Student: What is the target, and how does the starting design sit on it?

Target: MMSGTIPCPMLTVRPCRGLVDEKFQVVVKNLPPGLKVTLHSLHQSEDNDFWEAFGHYVSDTKGTVSVAEDVSVGGSYQGTEPMGLLWSMKPVPGSRTGLRLQKVDVHTPMVVRISVYGGHVSQGFRKMAALAFADVERWYMVPGVRRVDIRESDVKGTLFIPPGD

Starting design: MAKLPILIKVFDEDGKLLREVVITVPVPELPKRFKLQAEVLHEGKKYFEDVFQDPDGNQRNFFYQ

Co-folded model of the target and the binder:
Amino acid sequence: MMSGTIPCPMLTVRPCRGLVDEKFQVVVKNLPPGLKVTLHSLHQSEDNDFWEAFGHYVSDTKGTVSVAEDVSVGGSYQGTEPMGLLWSMKPVPGSRTGLRLQKVDVHTPMVVRISVYGGHVSQGFRKMAALAFADVERWYMVPGVRRVDIRESDVKGTLFIPPGD
Amino acid sequence: MAKLPILIKVFDEDGKLLREVVITVPVPELPKRFKLQAEVLHEGKKYFEDVFQDPDGNQRNFFYQ
């Protein structure tokens, strides 16, 4: 599909900074139409384990993939899942068992790298060149979030309540 | 005050469900969204479980085997 100068694929995430539970949009543009691609998310937890999710897409007639609107046909999630890249994360292959994705320091963000790769792939992302990528921040604490401490006999914790709509 | 019930599922390292516990949190009004970071003591061990409620009222846990 190369014929001289081709615009580079472009991946955008909106918002690029948001609350951990806030929906976001991931859009890739300037792909060849009908191209099989993989959208991939990567996050390194505070305990230094890597977590990832991915979905398989085909670009539309305009060369666009929109995660929020398009159907993933494979990967760690399928169907139309706007939050699939965040909520279907699993430890990368070869990780220890029994892991939980937890953010202990809530005053720094979770940073997630969203990338697009050519083809429908399910592993080996670290050895592949992404067509494009962007980083997104997911925060537990921003102005307006209420924090409620919980202490019951064998349960303790922190409840985070975002401001109302 | 309203009372917010939260279901916490506790899993062992193999992903087996060990127990379910419901806590009730007094809040001025029921939130549409929340996230809970919980530490549950079970048979002398500490288990860390996150519970997440989306705007549709679905509660989710993040645990992988």
């Amino acid at each position: 599909m190369m014929s001289g100068t081709i615009p580079c694929p472009m991946l955008t995430v909106r918002p690029c900074r948001g609350l951990v539970d806030e929906k976001f949009q991931v859009v890739v543009k300037n792909l060849p139409p009908g191209l099989k691609v993989t959208l991939h998310s990567l996050h390194q937890s505070e305990d230094n384990d890597f977590w990832e999710a991915f979905g398989h897409y085909v670009s539309d007639t305009k060369g666009t993939v929109s995660v929020a609107e398009d159907v993933s046909v494979g990967g760690s999630y399928q169907g139309t899942e706007p939050m699939g890249l965040l909520w279907s994360m699993k430890p990368v292959p070869g990780s220890r068992t029994g892991l939980r994705l937890q953010k202990v320091d809530v005053h720094t963000p979770m940073v997630v790298r969203i990338s697009v790769y050519g083809g429908h792939v399910s592993q080996g992302f670290r050895k592949m060149a992404a067509l494009a990528f962007a980083d997104v921040e997911r925060w537990y604490m921003v102005p307006g979030v209420r924090r409620v401490d919980i202490r019951e006999s064998d349960v303790k914790g922190t409840l985070f309540i975002p401001p109302g709509d | 005050m309203a009372k917010l019930p939260i279901l916490i599922k506790v899993f062992d390292e193999d992903g087996k469900l060990l127990r379910e516990v419901v806590i009730t949190v007094p809040v001025p009004e029921l939130p549409k969204r929340f996230k809970l970071q919980a530490e549950v003591l079970h048979e002398g061990k500490k288990y860390f479980e996150d519970v997440f409620q989306d705007p549709d009222g679905n509660q989710r846990n993040f645990f992988y085997q």

Tutor: The target comes from a teleost fish, an acyl-CoA thioester hydrolase/bile acid-CoA amino acid N-acetyltransferase domain-containing protein. Every structure and binding outcome here is computed, not measured.

The 65-residue minibinder lays its third strand alongside the target's Asp154 to Phe160, pairing backbone to backbone. Nonpolar side chains cover the target's Ile150, Val155 and Leu159, while the binder's later strands and tail reach the target's Trp87 and Arg100.

Student: Is the p.Ile6Val variant a stronger binder than the template, our best design so far?

Tutor: No, it is predicted to be equivalent. In the binder's first strand, Ile6 rests on the target's Leu159, and the shorter valine loses steady contact. That touch seems dispensable, so the starting design remains the template.

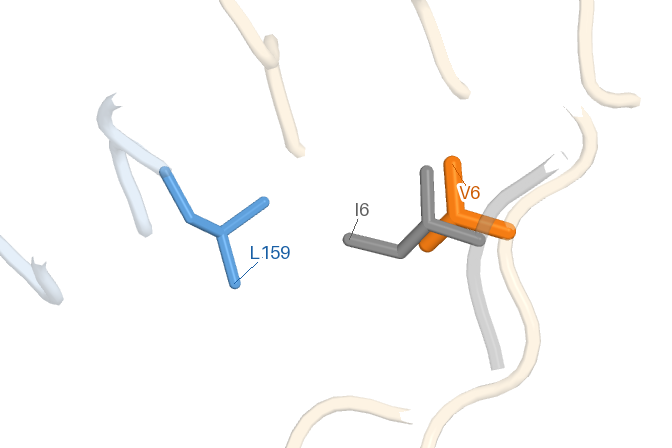
The p.Ile6Val edit beside the target's Leu159, with the old side chain gray, the new one orange and target residues blue. Dashes in these pictures mark polar contacts in a single prediction; the text goes by what most predictions agree on, which may be fewer bonds.

Student: Does p.Leu4Phe leave binding intact?

Tutor: Yes, essentially untouched in the prediction. Leu4, in the same binder strand, only grazes the target's Leu159, and the larger phenylalanine finds no lasting contact. Leucine stays.

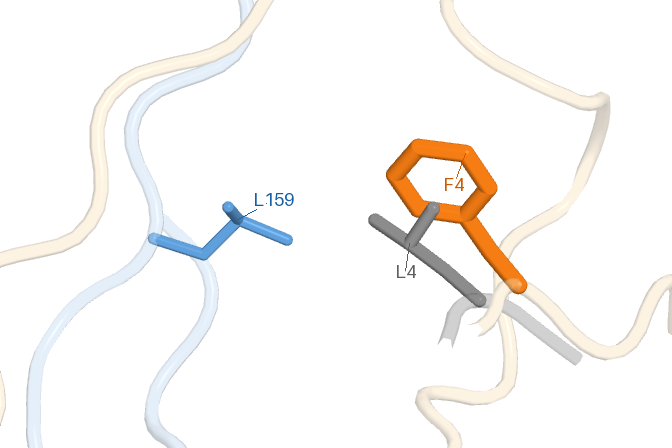
The p.Leu4Phe edit near the target's Leu159.

Student: Is binding gained or reduced with p.Phe62Met?

Tutor: Gained, by prediction. In the binder's tail loop, Phe62 lies against the target's Trp87, whereas methionine settles on the target's Val20. The binder's Phe52 leaves that valine, and its Asp50 gains a hydrogen bond to the target's Tyr140. A flexible nonpolar chain may fit here better than a rigid ring. This variant becomes the template.

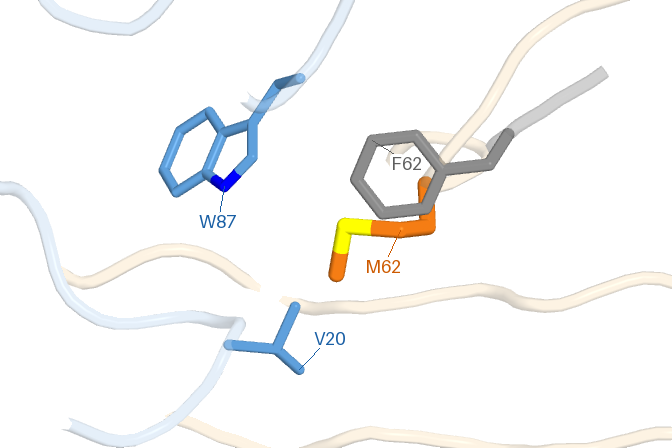
The p.Phe62Met edit with the target's Val20 and Trp87, the old binder laid onto the new pose.

Student: Is p.Arg33Tyr something I'd regret ordering, binding-wise?

Tutor: Probably; predicted binding gets worse. Just before the third strand, the binder's Arg33 touches the target's Asp21, Glu22 and Pro162, forming a salt bridge with the aspartate. Tyrosine keeps only the proline contact, and the binder's Met62 slips off the target's Val20. This acidic patch seems to favor a positive charge.

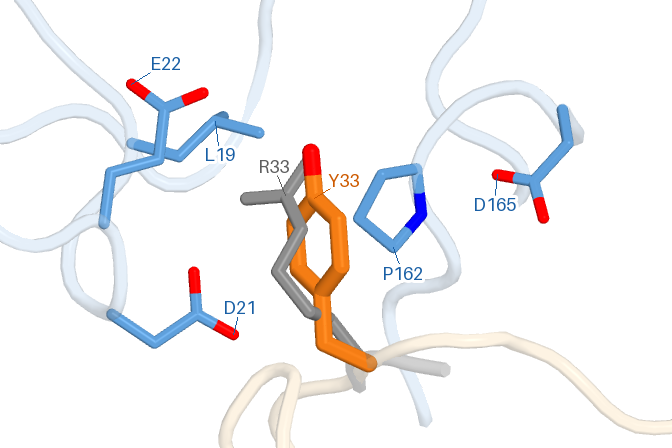
The p.Arg33Tyr edit with the target's Asp21, Glu22 and Pro162.

Student: Does p.Asp50Glu make a stronger binder than the template?

Tutor: No, the two are modelled as equivalent. Either acid in the binder's fourth strand hydrogen-bonds to the target's Tyr140. The longer glutamate also leans on that ring, but contacts lapse elsewhere, including a salt bridge from the binder's Asp56 to the target's Lys23. Aspartate stays.

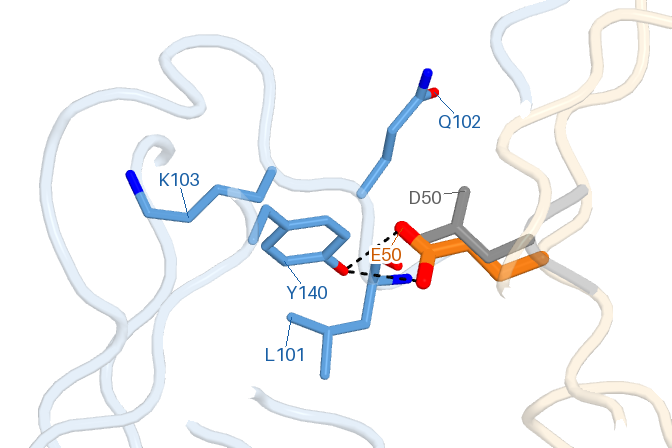
The p.Asp50Glu edit with the target's Tyr140, Gln102 and Lys103.

Student: Does binding survive p.Pro26Glu?

Tutor: Yes, predicted binding is essentially unaffected. Neither side chain at this position in the binder's second strand makes steady contact with the target. The edit is not kept.

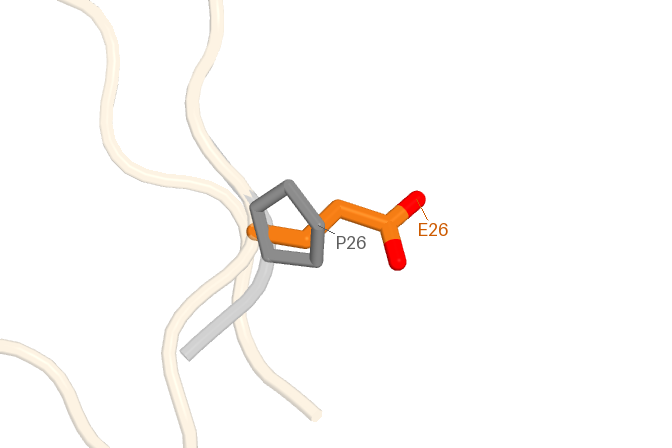
The p.Pro26Glu edit, with no target residue close enough to be drawn.

Student: Does p.Phe11Lys gain or lose binding?

Tutor: Neither; it is computed to be unchanged. This first-strand binder residue hydrogen-bonds to the target's Arg100 through its backbone, which lysine does equally well. That probably explains why such a different side chain is tolerated. The template keeps phenylalanine.

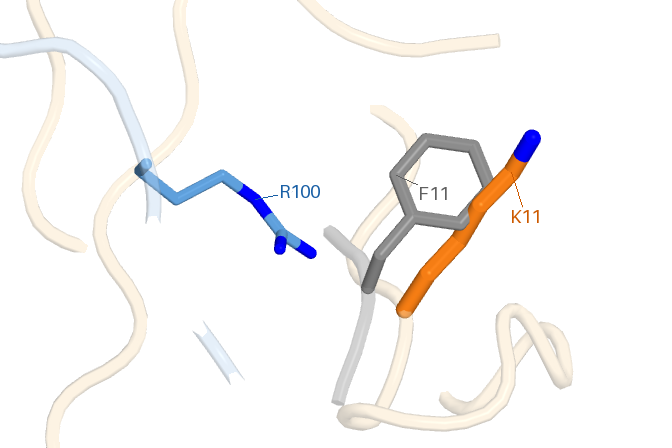
The p.Phe11Lys edit beside the target's Arg100.

Student: Would I regret ordering p.Ile8Lys?

Tutor: Probably; binding is expected to worsen. Ile8, in the binder's first strand, sits against the target's Val155, and lysine gives up that contact. The binder's Lys35 and Gln37 also lose their packing on the target's Phe160, although new contacts form elsewhere. A charge in this nonpolar spot may unsettle the paired strands.

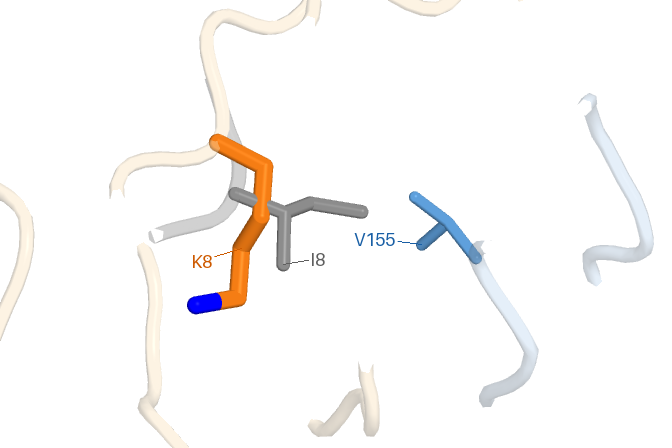
The p.Ile8Lys edit beside the target's Val155.

Student: Is the p.Met62Ser variant a stronger binder than the template?

Tutor: No, it is predicted to be weaker. Small, polar serine loses methionine's hold on the target's Val20 and finds no other partner. Together with the phenylalanine result, this suggests the binder's position 62 needs nonpolar reach in a suitable shape.

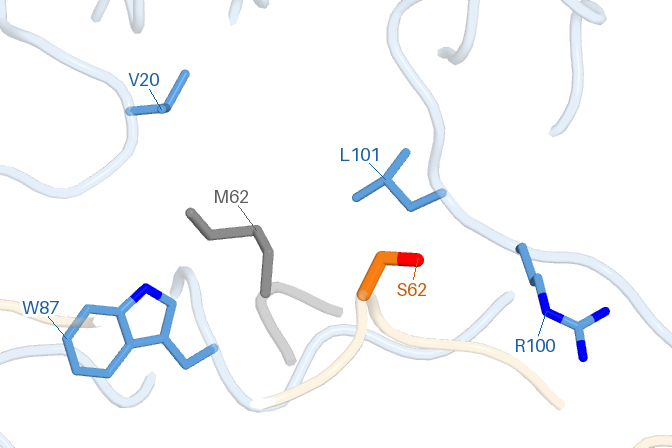
The p.Met62Ser edit with the target's Val20, Trp87 and Leu101.

Student: Does p.Arg60Gln leave binding intact?

Tutor: No, it impairs predicted binding. In the binder's fifth strand, arginine and glutamine alike merely brush the target's Trp87. The binder's Val21 loses the target's Val155, but that also happens in neutral variants, so the contacts don't explain the drop.

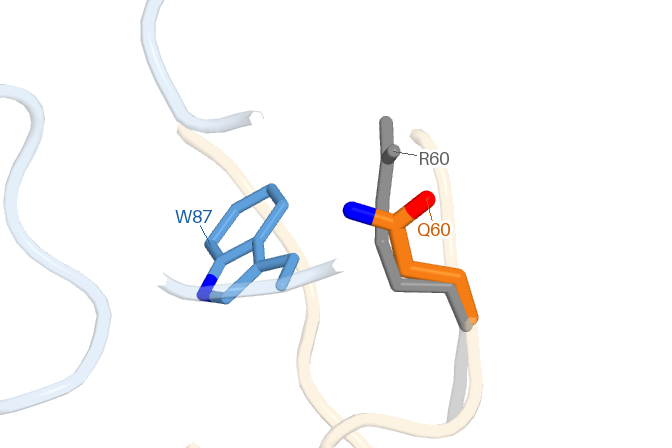
The p.Arg60Gln edit near the target's Trp87.

Student: Is binding gained or reduced with p.Gln37Tyr?

Tutor: Reduced, in the prediction. From the middle of the binder's third strand, Gln37 hydrogen-bonds to the backbone of the target's Lys103 and nestles against the target's Tyr140 and Phe160. Tyrosine keeps only the backbone pairing with the target's Thr158. Its ring is probably a poor fit where a slender amide can both pack and bond.

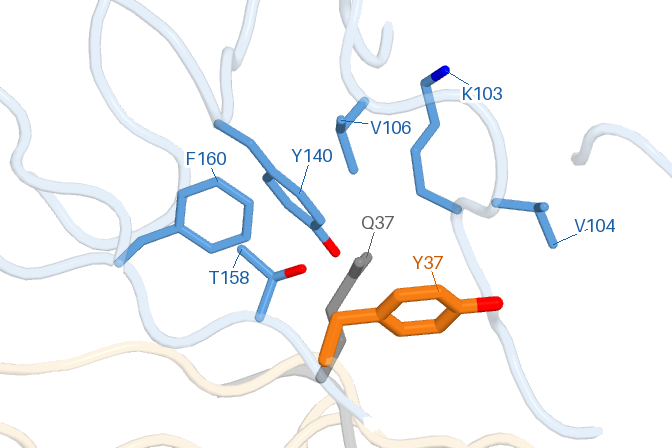
The p.Gln37Tyr edit with the target's Lys103, Tyr140, Thr158 and Phe160.

Student: Is p.Glu49Ala an order I'd regret?

Tutor: Probably; modelled binding gets worse. Glu49, in the binder's fourth strand, forms a salt bridge with the target's Arg100, which alanine cannot do. The binder's Arg33 salt bridge and Asp50 hydrogen bond disappear too, so the cost may extend beyond one charge pair.

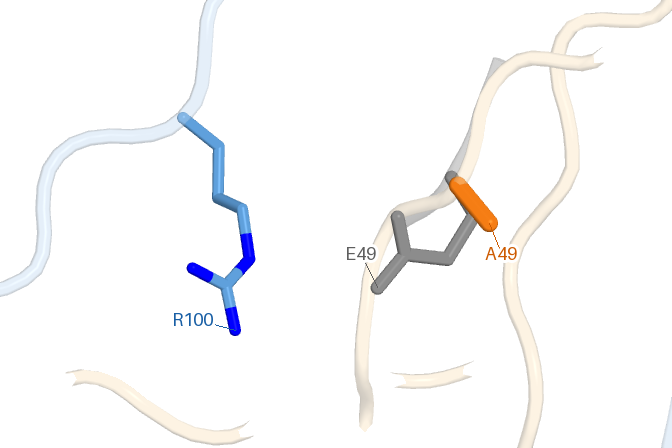
The p.Glu49Ala edit beside the target's Arg100.

Student: Is the p.Lys35Phe variant a stronger binder than the template?

Tutor: Yes, it is predicted to be far stronger. In the binder's third strand, Lys35 lies against the target's Val20, Asp21, Tyr140 and Phe160, with a salt bridge to Asp21. Phenylalanine gives up the bridge but keeps those neighbors and the backbone pairing, and also reaches the target's Leu19 and Pro162. The binder's Tyr64 gains a backbone hydrogen bond to the target's Trp87 as well.

Filling this largely nonpolar pocket with a ring appears to be worth more than the charge pair. This variant becomes the template, carrying Met62 with it.

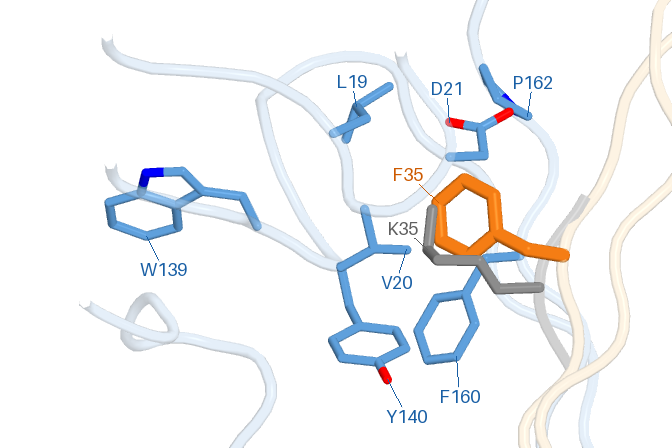
The p.Lys35Phe edit with the target's Leu19, Val20, Asp21, Tyr140, Phe160 and Pro162.

Student: Is binding preserved with p.Val22Thr?

Tutor: Yes, it is computed to be essentially the same. Threonine resembles valine in shape, and neither engages the target steadily from this spot in the binder's second strand. Valine stays.

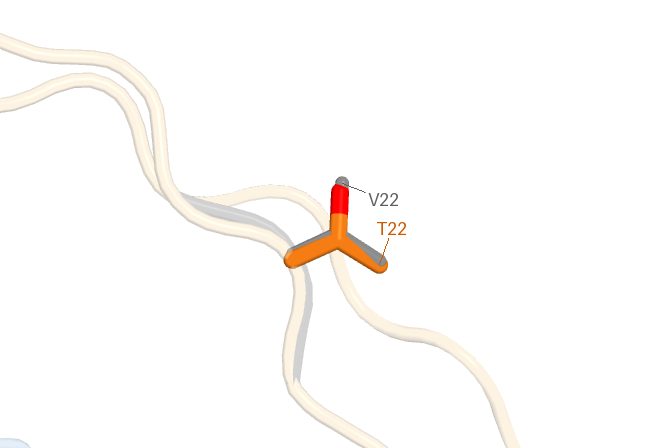
The p.Val22Thr edit, with no target residue near enough to be drawn.

Student: Does binding rise or fall with p.Phe63Val?

Tutor: It is predicted to fall sharply. Phe63, in the binder's tail, presses against the target's Trp87 and Leu101, while valine scarcely reaches the tryptophan. Next door, the binder's Met62 loses the target's Val20 and Asp21. The large ring probably anchors this stretch, and contacts gained along the strands don't compensate.

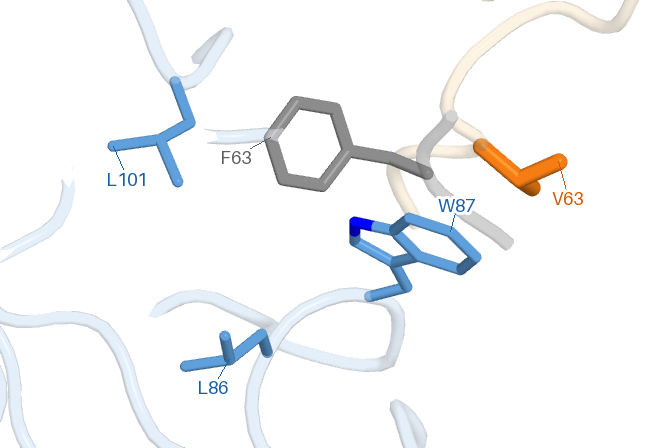
The p.Phe63Val edit with the target's Leu86, Trp87 and Leu101.

Student: Would I regret ordering p.Asp56Asn, binding-wise?

Tutor: Not really; predicted binding is unchanged. In this template, the binder's loop residue Asp56 has no steady target partner, and neither does asparagine, so its charge seems to matter little. The edit is not carried forward.

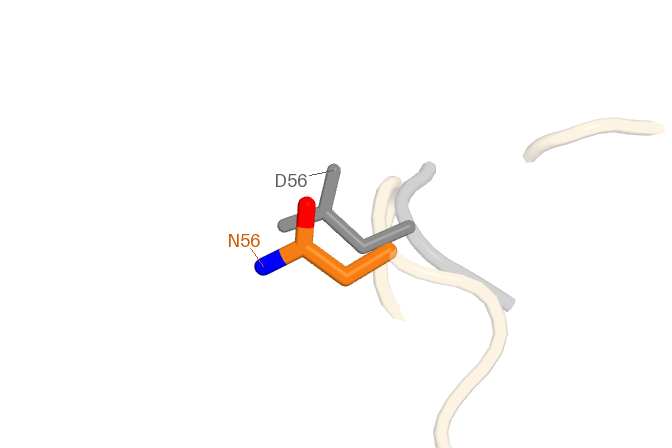
The p.Asp56Asn edit, with no target residue close enough to be shown.

Student: Does the p.Tyr64Thr variant bind more strongly than the template?

Tutor: No, it is expected to bind more weakly. The binder's Tyr64 hydrogen-bonds to the target's Glu81 and lies against that residue, Trp87 and Ser88. Threonine retains only the backbone bond to the target's Trp87, and the binder's Glu49 loses its salt bridge. Threonine has a hydroxyl too, but presumably lacks the reach and surface of the ring.

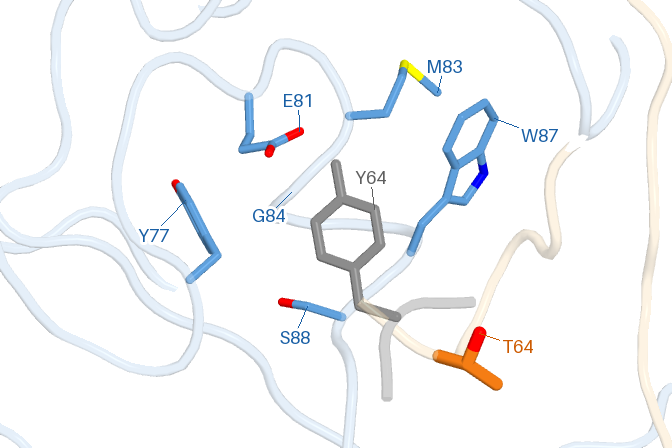
The p.Tyr64Thr edit with the target's Glu81, Trp87 and Ser88.

Student: Does p.Pro26Glu leave binding intact now that the template has Phe35?

Tutor: Yes, it is essentially untouched in the prediction. As before, neither proline nor glutamate at this binder position holds a target contact. Proline stays.

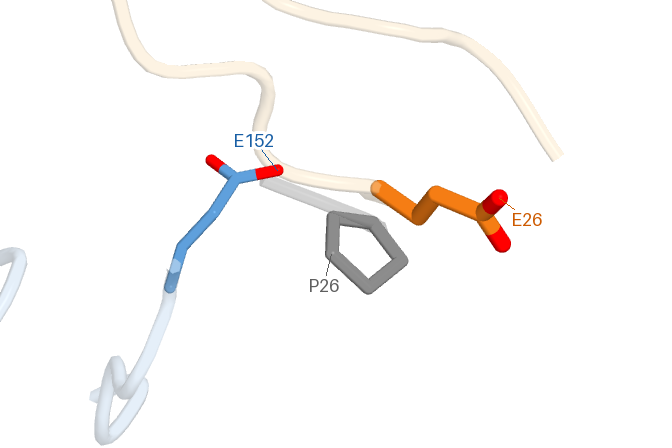
The p.Pro26Glu edit near the target's Glu152.

Student: Which design comes out best overall?

Tutor: The one carrying p.Lys35Phe + p.Phe62Met. It is predicted to bind far better than the starting design, and its interface is modelled with confidence.

Final design: MAKLPILIKVFDEDGKLLREVVITVPVPELPKRFFLQAEVLHEGKKYFEDVFQDPDGNQRNMFYQ

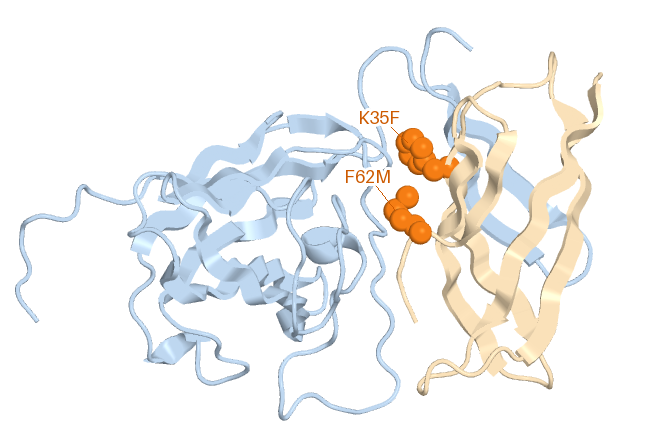
The whole final complex, with the target pale blue, the binder pale orange and the side chains that differ from the start as orange spheres.

Student: So what does this target want from a binder?

Tutor: The predictions favor a strand paired with the target's Asp154 to Phe160. On that strand, binder position 35 does best with an aromatic ring in the pocket around the target's Leu19, Val20, Tyr140 and Phe160, and position 37 with a glutamine that bonds to the backbone of the target's Lys103. Binder position 8 favors a nonpolar side chain against the target's Val155.

Around the target's Trp87, they favor a substantial binder tail: flexible methionine at 62, phenylalanine at 63, and tyrosine at 64 reaching the target's Glu81. They also favor matched charges, with the binder's Arg33 facing the target's Asp21 and Glu22, and the binder's Glu49 facing the target's Arg100. The binder's Arg60 is worth keeping, though the reason is unclear.

They argue against shrinking the tail's side chains, removing those charges, or putting lysine at binder position 8 or tyrosine at 37. The edits tried at binder positions 4, 6, 11, 22, 26, 50 and 56 make little difference to predicted binding.